An isoleucine on one helix of the target, a sulfurtransferase from Gammaproteobacteria, lies against both the first and third helices of an 80-residue minibinder.

Target sequence: MSSVMPPRNNEGFLEDPMLWSPAVAEQIASESGITLTEAHWEIIHMLRDFYAEHEMAPPAARFFVKAVKQAFGEEKGNSIYLMQLFPGTSAVKVACRIAGLPRPTNCL

Starting binder: SSEERLKTYNRIVDNLYALLKRIAKERPGHRRIQRLFRKFLYYYFKAKRKIKQGKTLKEVLDDLDEIVFYMEEIMAIVEQ

Backbone model:
């Protein structure tokens, strides 16, 4: 029985998405100074649902934005909104890392 | 409201412009950063023109997406 962070690769992505939990998400987010709010959680759960359905993370930023737009509309499905929630060099990478998903395949 | 969100987003892209202008100025011989910065500028000024014209947030969102895309491309190079 372990309450410790599951194994992660060099870039901080979980090696096994099935070991993810909300507590893991909060720990990963705090490393980037992000406090998870309801706005974050709806995106995180959308990403987990996407992964469960497609067996992959969104492959690039444009697909991430499109998926959010389809789920929640254009007020949330835009790059500025998502950059505010998931600050860093790549919002899709930050979001997927927190959501415990594999690294998006078409991102640097 | 969407008007307040547009004002917030306008301030954010101005901050991105200031950041990327500094990065580009520090690297005048870096051809790929310079090309990406010109693409960023195209969409930045296109969005600014629309905002000055009183366009809605919906009418600017596609330009904002391009602005962030080219900013992320530049930052990925800088991180290397």
């Amino acid at each position: 029985m372990s309450s410790v962070m599951p194994p992660r690769n060099n870039e901080g992505f979980l090696e096994d998405p099935m070991l993810w939990s909300p507590a893991v998400a909060e720990q990963i987010a705090s490393e980037s100074g992000i406090t998870l709010t309801e706005a974050h959680w709806e995106i995180i759960h959308m990403l987990r649902d996407f992964y469960a359905e497609h067996e992959m993370a969104p492959p690039a930023a444009r697909f991430f934005v499109k998926a959010v737009k389809q789920a929640f509309g254009e007020e949330k499905g835009n790059s500025i909104y998502l950059m505010q929630l998931f600050p860093g060099t790549s919002a899709v990478k930050v979001a997927c890392r927190i959501a415990g998903l594999p690294r998006p395949t078409n991102c640097l | 409201s969407s008007e307040e969100r547009l004002k917030t987003y306008n301030r954010i892209v101005d901050n991105l412009y200031a950041l990327l202008k500094r990065i580009a100025k520090e690297r005048p011989g870096h051809r790929r950063i310079q090309r990406l910065f010109r693409k960023f500028l195209y969409y930045y000024f296109k969005a600014k023109r629309k905002i000055k014209q009183g366009k809605t947030l919906k009418e600017v969102l596609d330009d904002l997406d391009e602005i962030v895309f080219y900013m992320e491309e530049i930052m990925a190079i800088v991180e290397q």

That residue is the target's Ile80. All structures and outcomes here come from computational prediction, not from experiment. Each variant mutates the binder and is compared with the parent sequence, the best design up to that point.

Binder Leu64 rests on target Ile80, while His30, in a loop, has no stable contact. What do H30N and L64F do?

They bring a large predicted gain and enter the parent sequence. Phe64 still lies against the isoleucine, and Asn30 stays off the target. The larger ring probably covers that hydrophobic side chain better, though the loop mutation may contribute.

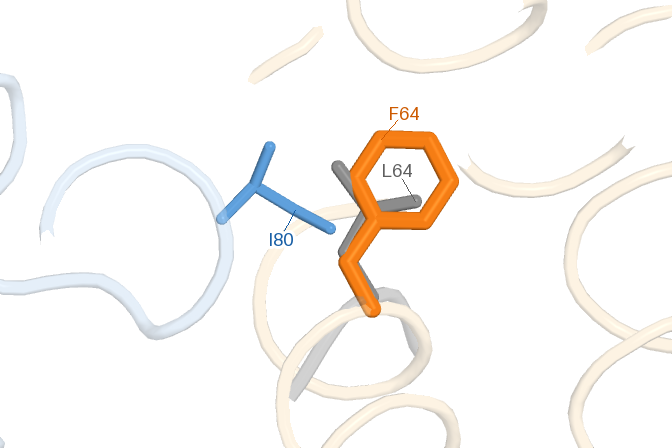
L64F beside target Ile80, with the old side chain gray, the new one orange and the target blue. Each close-up shows one of several predicted models, with close polar atoms joined by dashes; a bond that most other predictions lack is treated as absent in the text.

What follows from D65L and M75Q, given that binder Asp65 hydrogen-bonds to the side chain and backbone of target Ser79, and binder Met75 leans on target Thr89?

The pair is predicted to be very harmful. The binder can no longer be placed reliably. Leucine's side chain cannot form hydrogen bonds, a plausible cause, although losing methionine may also matter.

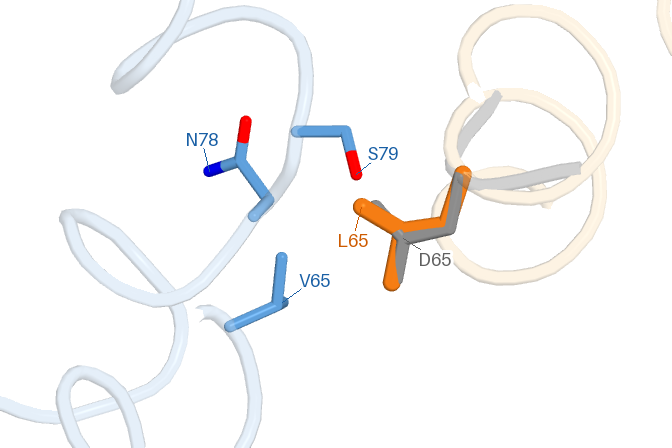
D65L, overlaid on the parent's pose, near target Val65, Asn78 and Ser79.

Binder Phe64 covers target Ile80, and binder Phe69 lies against target Arg62. How do F64L and F69R fare?

The predicted loss is large. Leu64 still meets the isoleucine, but Arg69 finds no lasting partner, and binder Glu66 loses its salt bridge to target Arg62. Repulsion between the arginines may compound thinner hydrophobic packing.

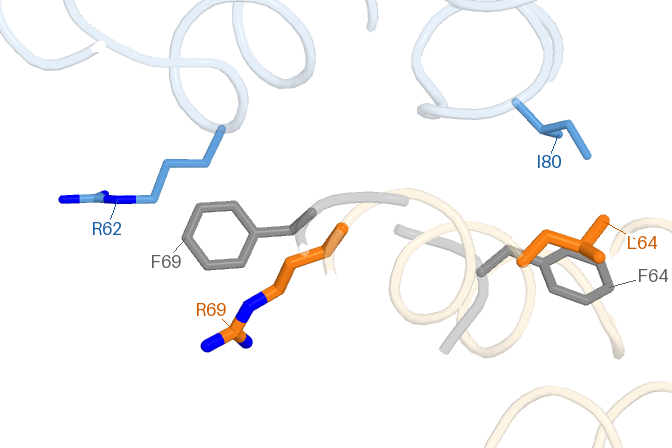
F64L and F69R with target Arg62 and Ile80.

What about L61F and E73I, where binder Leu61 touches target Glu74 and Asn78, and binder Glu73 has no regular target partner?

These mutations are predicted to be strongly harmful. Phe61 keeps the same neighbours and Ile73 grazes target Leu108. Binder Arg5 gains a hydrogen bond to the backbone of target Glu75, while binder Glu79 loses its bond to target Thr89. This exchange does not readily explain the drop.

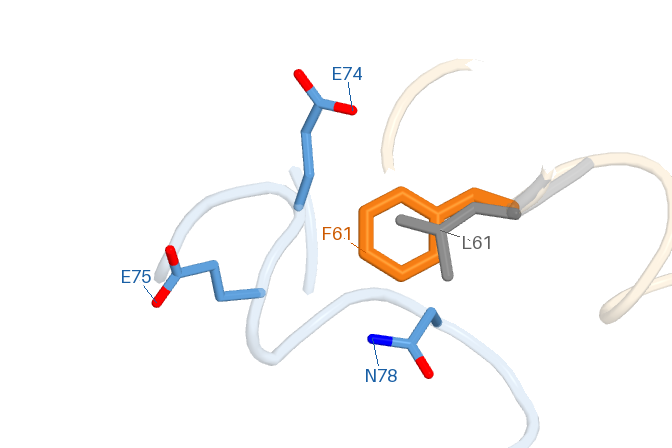
L61F near target Glu74, Glu75 and Asn78.

Binder Arg5 forms a salt bridge with target Glu75, and binder Lys58 touches target Glu74. What comes of R5H and K58Y?

The result is a predicted loss. Tyr58 contacts both glutamates and hydrogen-bonds to target Glu75, but His5 disengages. Removing positive charge beside this acidic loop probably costs more than tyrosine returns.

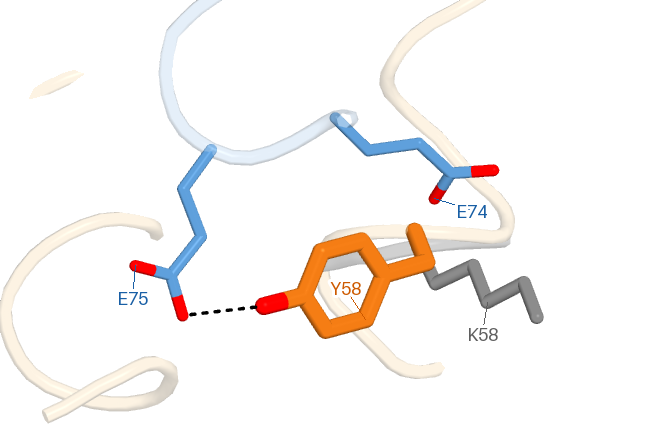
K58Y beside target Glu74 and Glu75.

Binder Val68 nestles among target Ser79, Ile80 and Met83. Binder Glu72 touches target Thr89 and Ser90 and hydrogen-bonds to the target's Ala91 backbone. How do V68I and E72R compare?

They give a large predicted loss. Ile68 keeps valine's partners, Arg72 bonds instead to the backbone of target Thr89, and binder Met75 leaves that threonine. Replacing an acceptor with a donor may suit this site poorly, and isoleucine may add crowding.

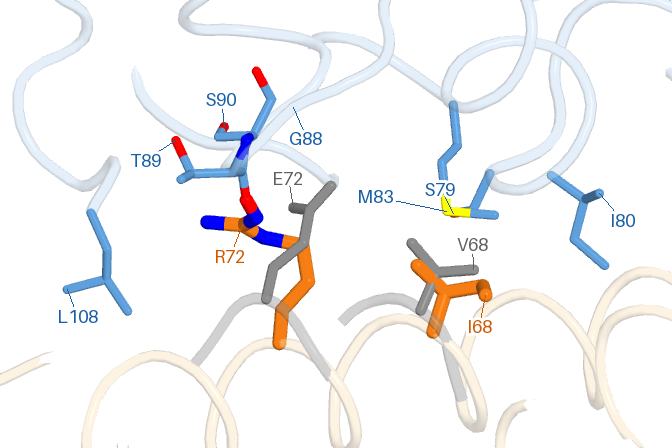
V68I and E72R among target Ser79, Ile80, Met83, Thr89 and Ser90.

What happens with T8E and L36A, when binder Thr8 only brushes target Gln84 and binder Leu36, on the second helix, is outside the interface?

The variant is predicted to be helpful and becomes the parent sequence. Glu8 hydrogen-bonds to the glutamine, while Ala36 remains uninvolved. The binder backbone at 64 and 65 gains hydrogen bonds to target Ser79, and binder Phe69 reaches target Ala61. Glutamate's length is a likely reason, but neither mutation is tested alone.

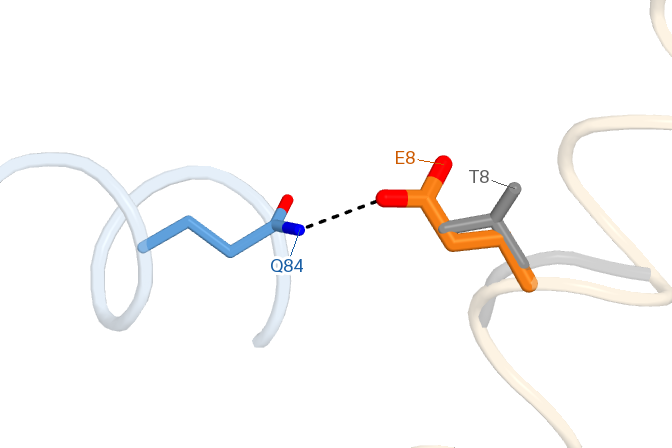
T8E beside target Gln84.

Binder Arg5 pairs with target Glu75, and binder Glu8 with target Gln84. What is the effect of R5F and E8Y?

A large predicted loss follows. Tyr8 still bonds to the glutamine, but Phe5 makes no lasting contact, and the binder's backbone bonds to target Ser79 disappear. The missing salt bridge is probably part of the cause.

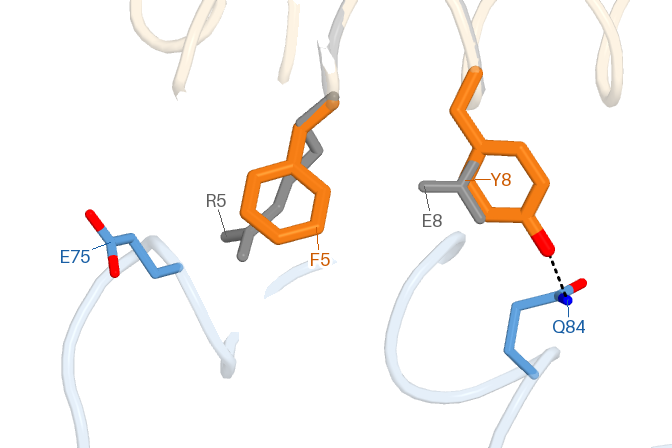
R5F and E8Y with target Glu75 and Gln84.

Neither Arg27 nor Pro28, in a binder loop, holds onto the target. What do R27M and P28K change?

They are predicted to be harmless, with about the same result as the parent sequence, and are not kept. Both new residues stay off the target, which probably explains the tolerance, even though binder Asp62 loses a salt bridge to target Lys69.

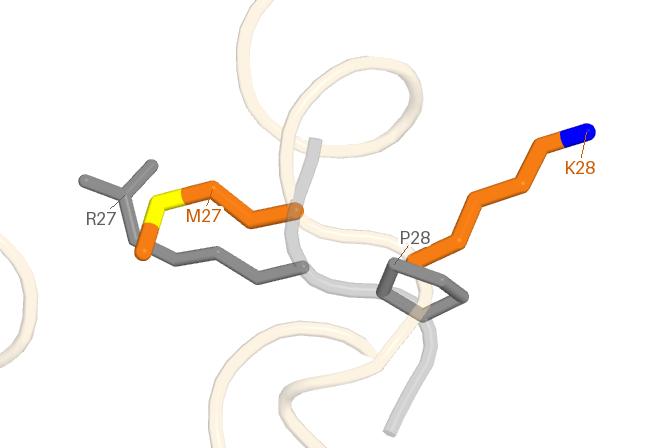
R27M and P28K, with no target residue near enough to draw.

How does the binder respond to E8L and E66I, where Glu8 bonds to target Gln84 and binder Glu66 pairs with target Arg62?

The mutations are predicted to be very harmful. Leu8 merely skims the glutamine, and Ile66 loses touch with the target. These polar partners seem to need something that hydrocarbon side chains cannot supply.

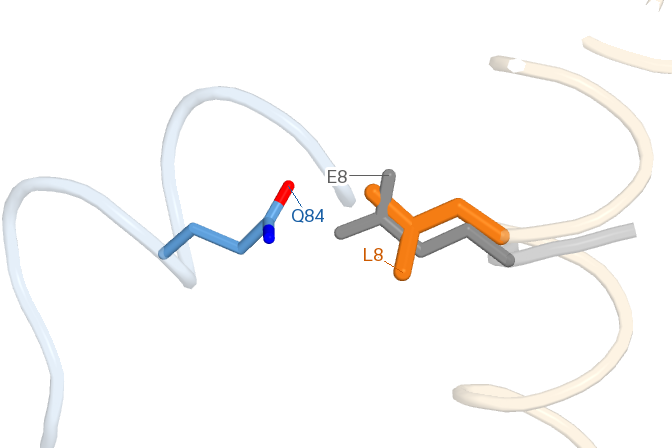
E8L next to target Gln84.

Binder Arg5 bridges to target Glu75, while binder Phe69 spans target Ala61, Arg62 and Val65. What results from R5L and F69L?

This is a predicted loss. Leu5 has no stable partner, and Leu69 only grazes the alanine and arginine. Leucine apparently lacks the charge for one site and the breadth for the other.

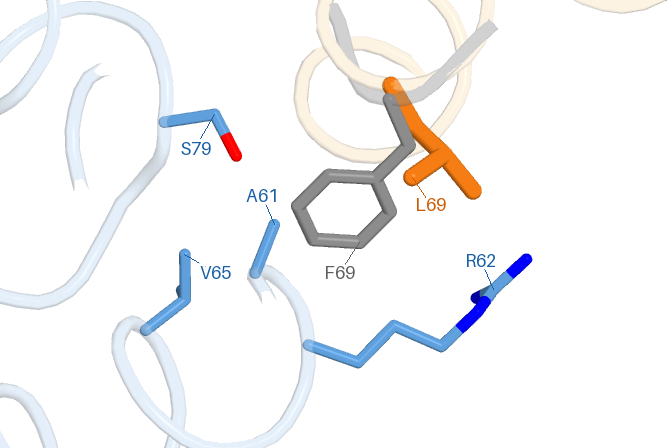
F69L near target Ala61, Arg62, Val65 and Ser79.

What of V68W and E72Y, with binder Val68 against target Ser79, Ile80 and Met83, and binder Glu72 along target Thr89 to Ala91?

The predicted loss is severe. No trustworthy arrangement of the complex emerges, so the new contacts are unknown. Tryptophan may overfill valine's space, and tyrosine may fit poorly where the carboxylate sat.

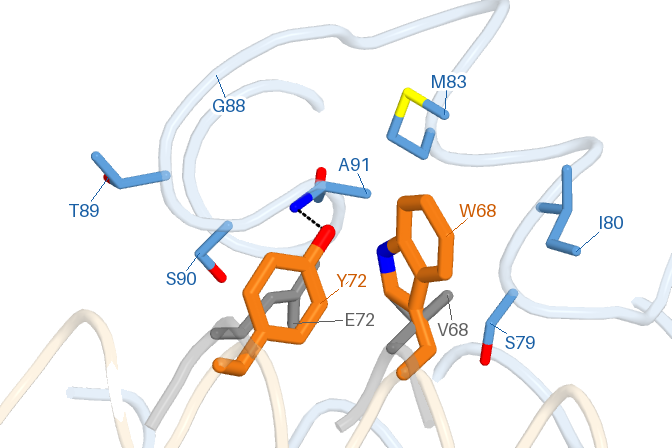
V68W and E72Y with target Ser79, Ile80, Met83 and Gly88 to Ala91.

Binder Phe69 covers target Ala61, Arg62 and Val65, and binder Glu72 bonds to target Ala91. Where do F69D and E72M lead?

They lead to a large predicted loss. Asp69 scarcely reaches target Ala61 and Ser79 and forms no salt bridge with the arginine. Binder Met72 touches target Thr89 and Ser90 but lacks the backbone bond. Both the ring's surface and glutamate's acceptor atoms are probably missed.

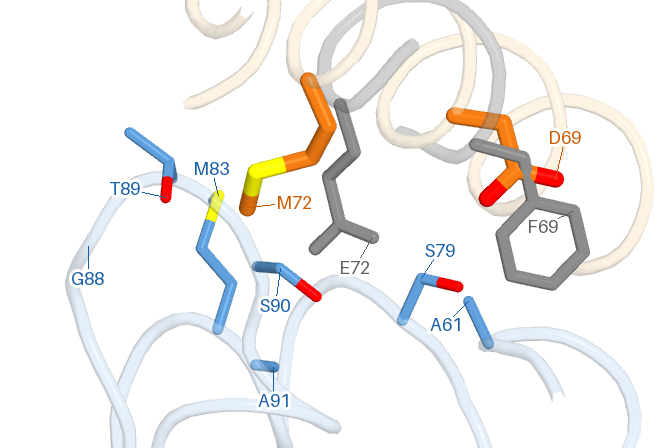
F69D and E72M near target Ala61, Ser79, Thr89, Ser90 and Ala91.

What do E8D and E66N do to the binder glutamates that engage target Gln84 and Arg62, respectively?

The pair is predicted to be harmful. Binder Asp8 loses the glutamine, and Asn66 offers the arginine a hydrogen bond in place of a salt bridge. Reach and charge both appear to count, and new packing of binder Leu16 against target Met83 does not compensate.

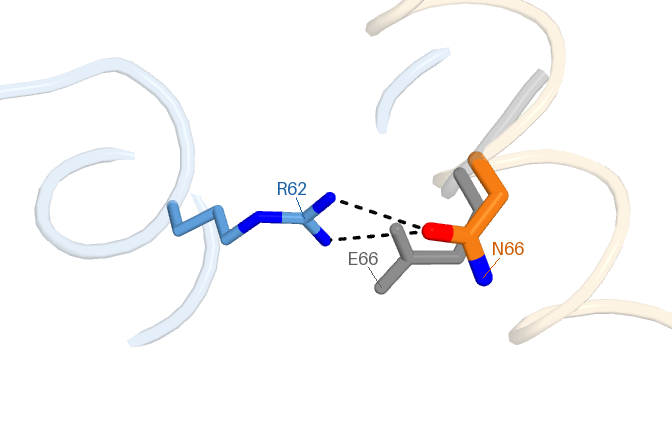
E66N beside target Arg62.

Binder Leu61 lies on target Glu74 and Asn78, and binder Phe64 on target Ile80. How do L61K and F64N turn out?

They produce a heavy predicted loss. The binder shifts, with Lys61 retaining only the asparagine and Asn64 bonding to target Ser79 while still touching the isoleucine. Binder Ile12 slips off target Ile80. Polar residues probably weaken the hydrophobic patch that seats the helices.

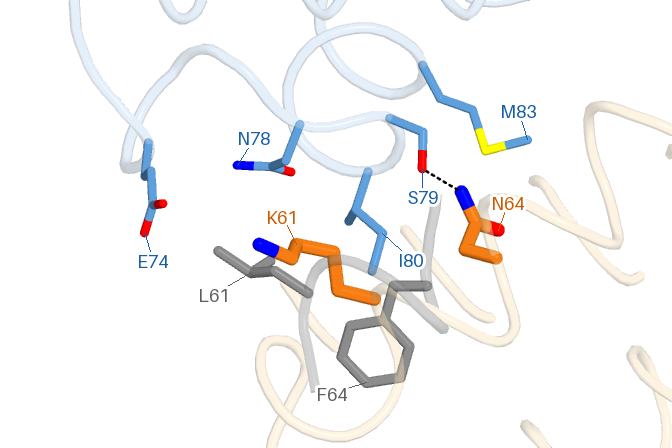
L61K and F64N among target Glu74, Asn78, Ser79, Ile80 and Met83.

With binder Arg5 paired to target Glu75 and binder Glu72 bonded to target Ala91, what do R5Y and E72T bring?

They bring a predicted loss. Binder Tyr5 has no steady partner, while Thr72 touches target Ser90 and bonds to the target's Thr89 backbone. Threonine may be too short to reach the alanine, and the lost salt bridge likely adds to the cost.

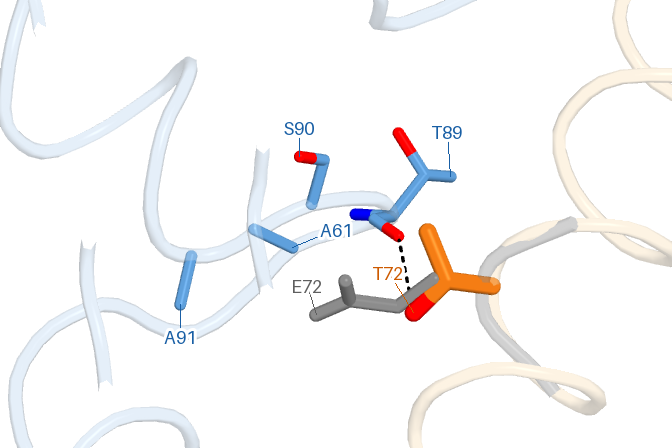
E72T near target Ala61, Thr89, Ser90 and Ala91.

Binder Tyr9 presses on target Ile80, and binder Leu61 on target Glu74 and Asn78. What happens with Y9L and L61E?

The variant is predicted to be highly harmful. Its placement on the target is uncertain, so any explanation is tentative: leucine may cover the isoleucine less fully, and the new glutamate may be repelled by the acidic loop.

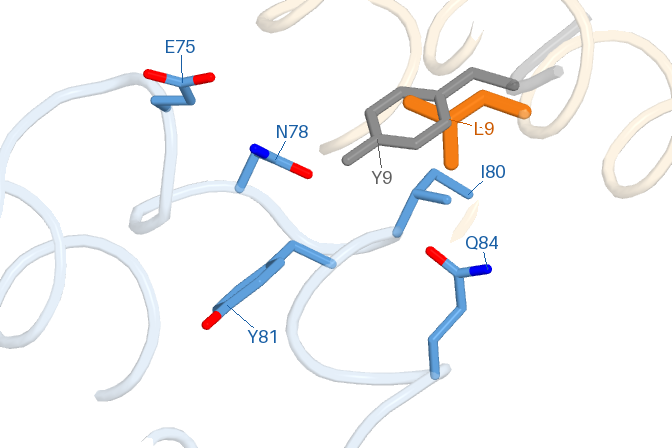
Y9L with target Glu75, Asn78, Ile80, Tyr81 and Gln84.

How do I12K and E66M fare, given that binder Ile12 touches target Ile80 and Gln84, and binder Glu66 pairs with target Arg62?

The outcome is a large predicted loss. Binder Lys12 keeps only the glutamine and Met66 disengages, although binder Leu16 and Phe69 pick up target Met83 and Leu108, respectively. Lost hydrophobic cover and the missing salt bridge probably outweigh those additions.

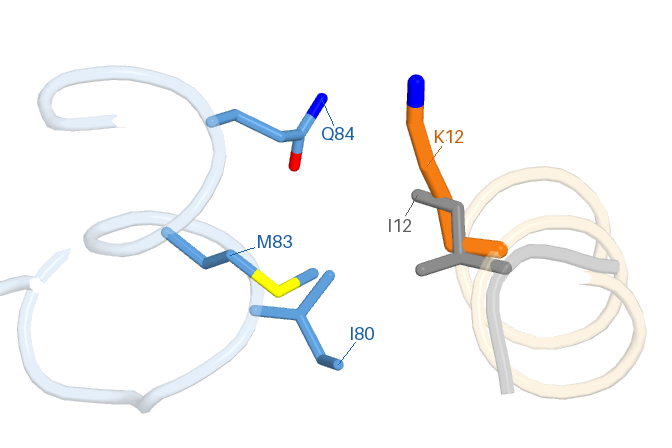
I12K beside target Ile80, Met83 and Gln84.

The best design overall carries T8E, H30N, L36A and L64F. It shows a large predicted gain over the start, and its interface is modelled with confidence.

Final binder: SSEERLKEYNRIVDNLYALLKRIAKERPGNRRIQRAFRKFLYYYFKAKRKIKQGKTLKEVLDDFDEIVFYMEEIMAIVEQ

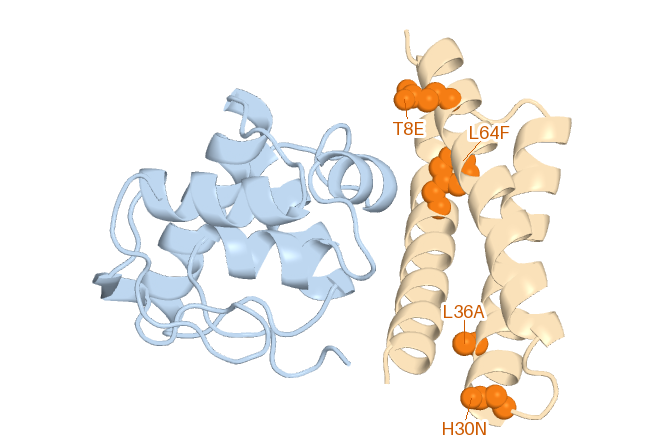
The final complex, with the target pale blue, the binder pale orange and the mutated side chains as orange spheres.

The predictions favor a hydrophobic enclosure for target Ile80, built from binder Tyr9, Ile12, an aromatic Phe64 and a compact Val68. They also favor binder Leu61 against target Glu74 and Asn78, and a broad ring at binder position 69 over target Ala61, Arg62 and Val65.

Around this core they prefer polar side chains of suitable charge and reach: binder Arg5 for target Glu75, Glu8 for target Gln84, Asp65 for target Ser79, Glu66 for target Arg62, and Glu72 for the target's Ala91 backbone. They disfavor charged or polar replacements at 12, 61, 64 and 69, extra bulk at 68, and removal of those polar pairings. Because the mutations come in pairs, each single-position preference remains an inference.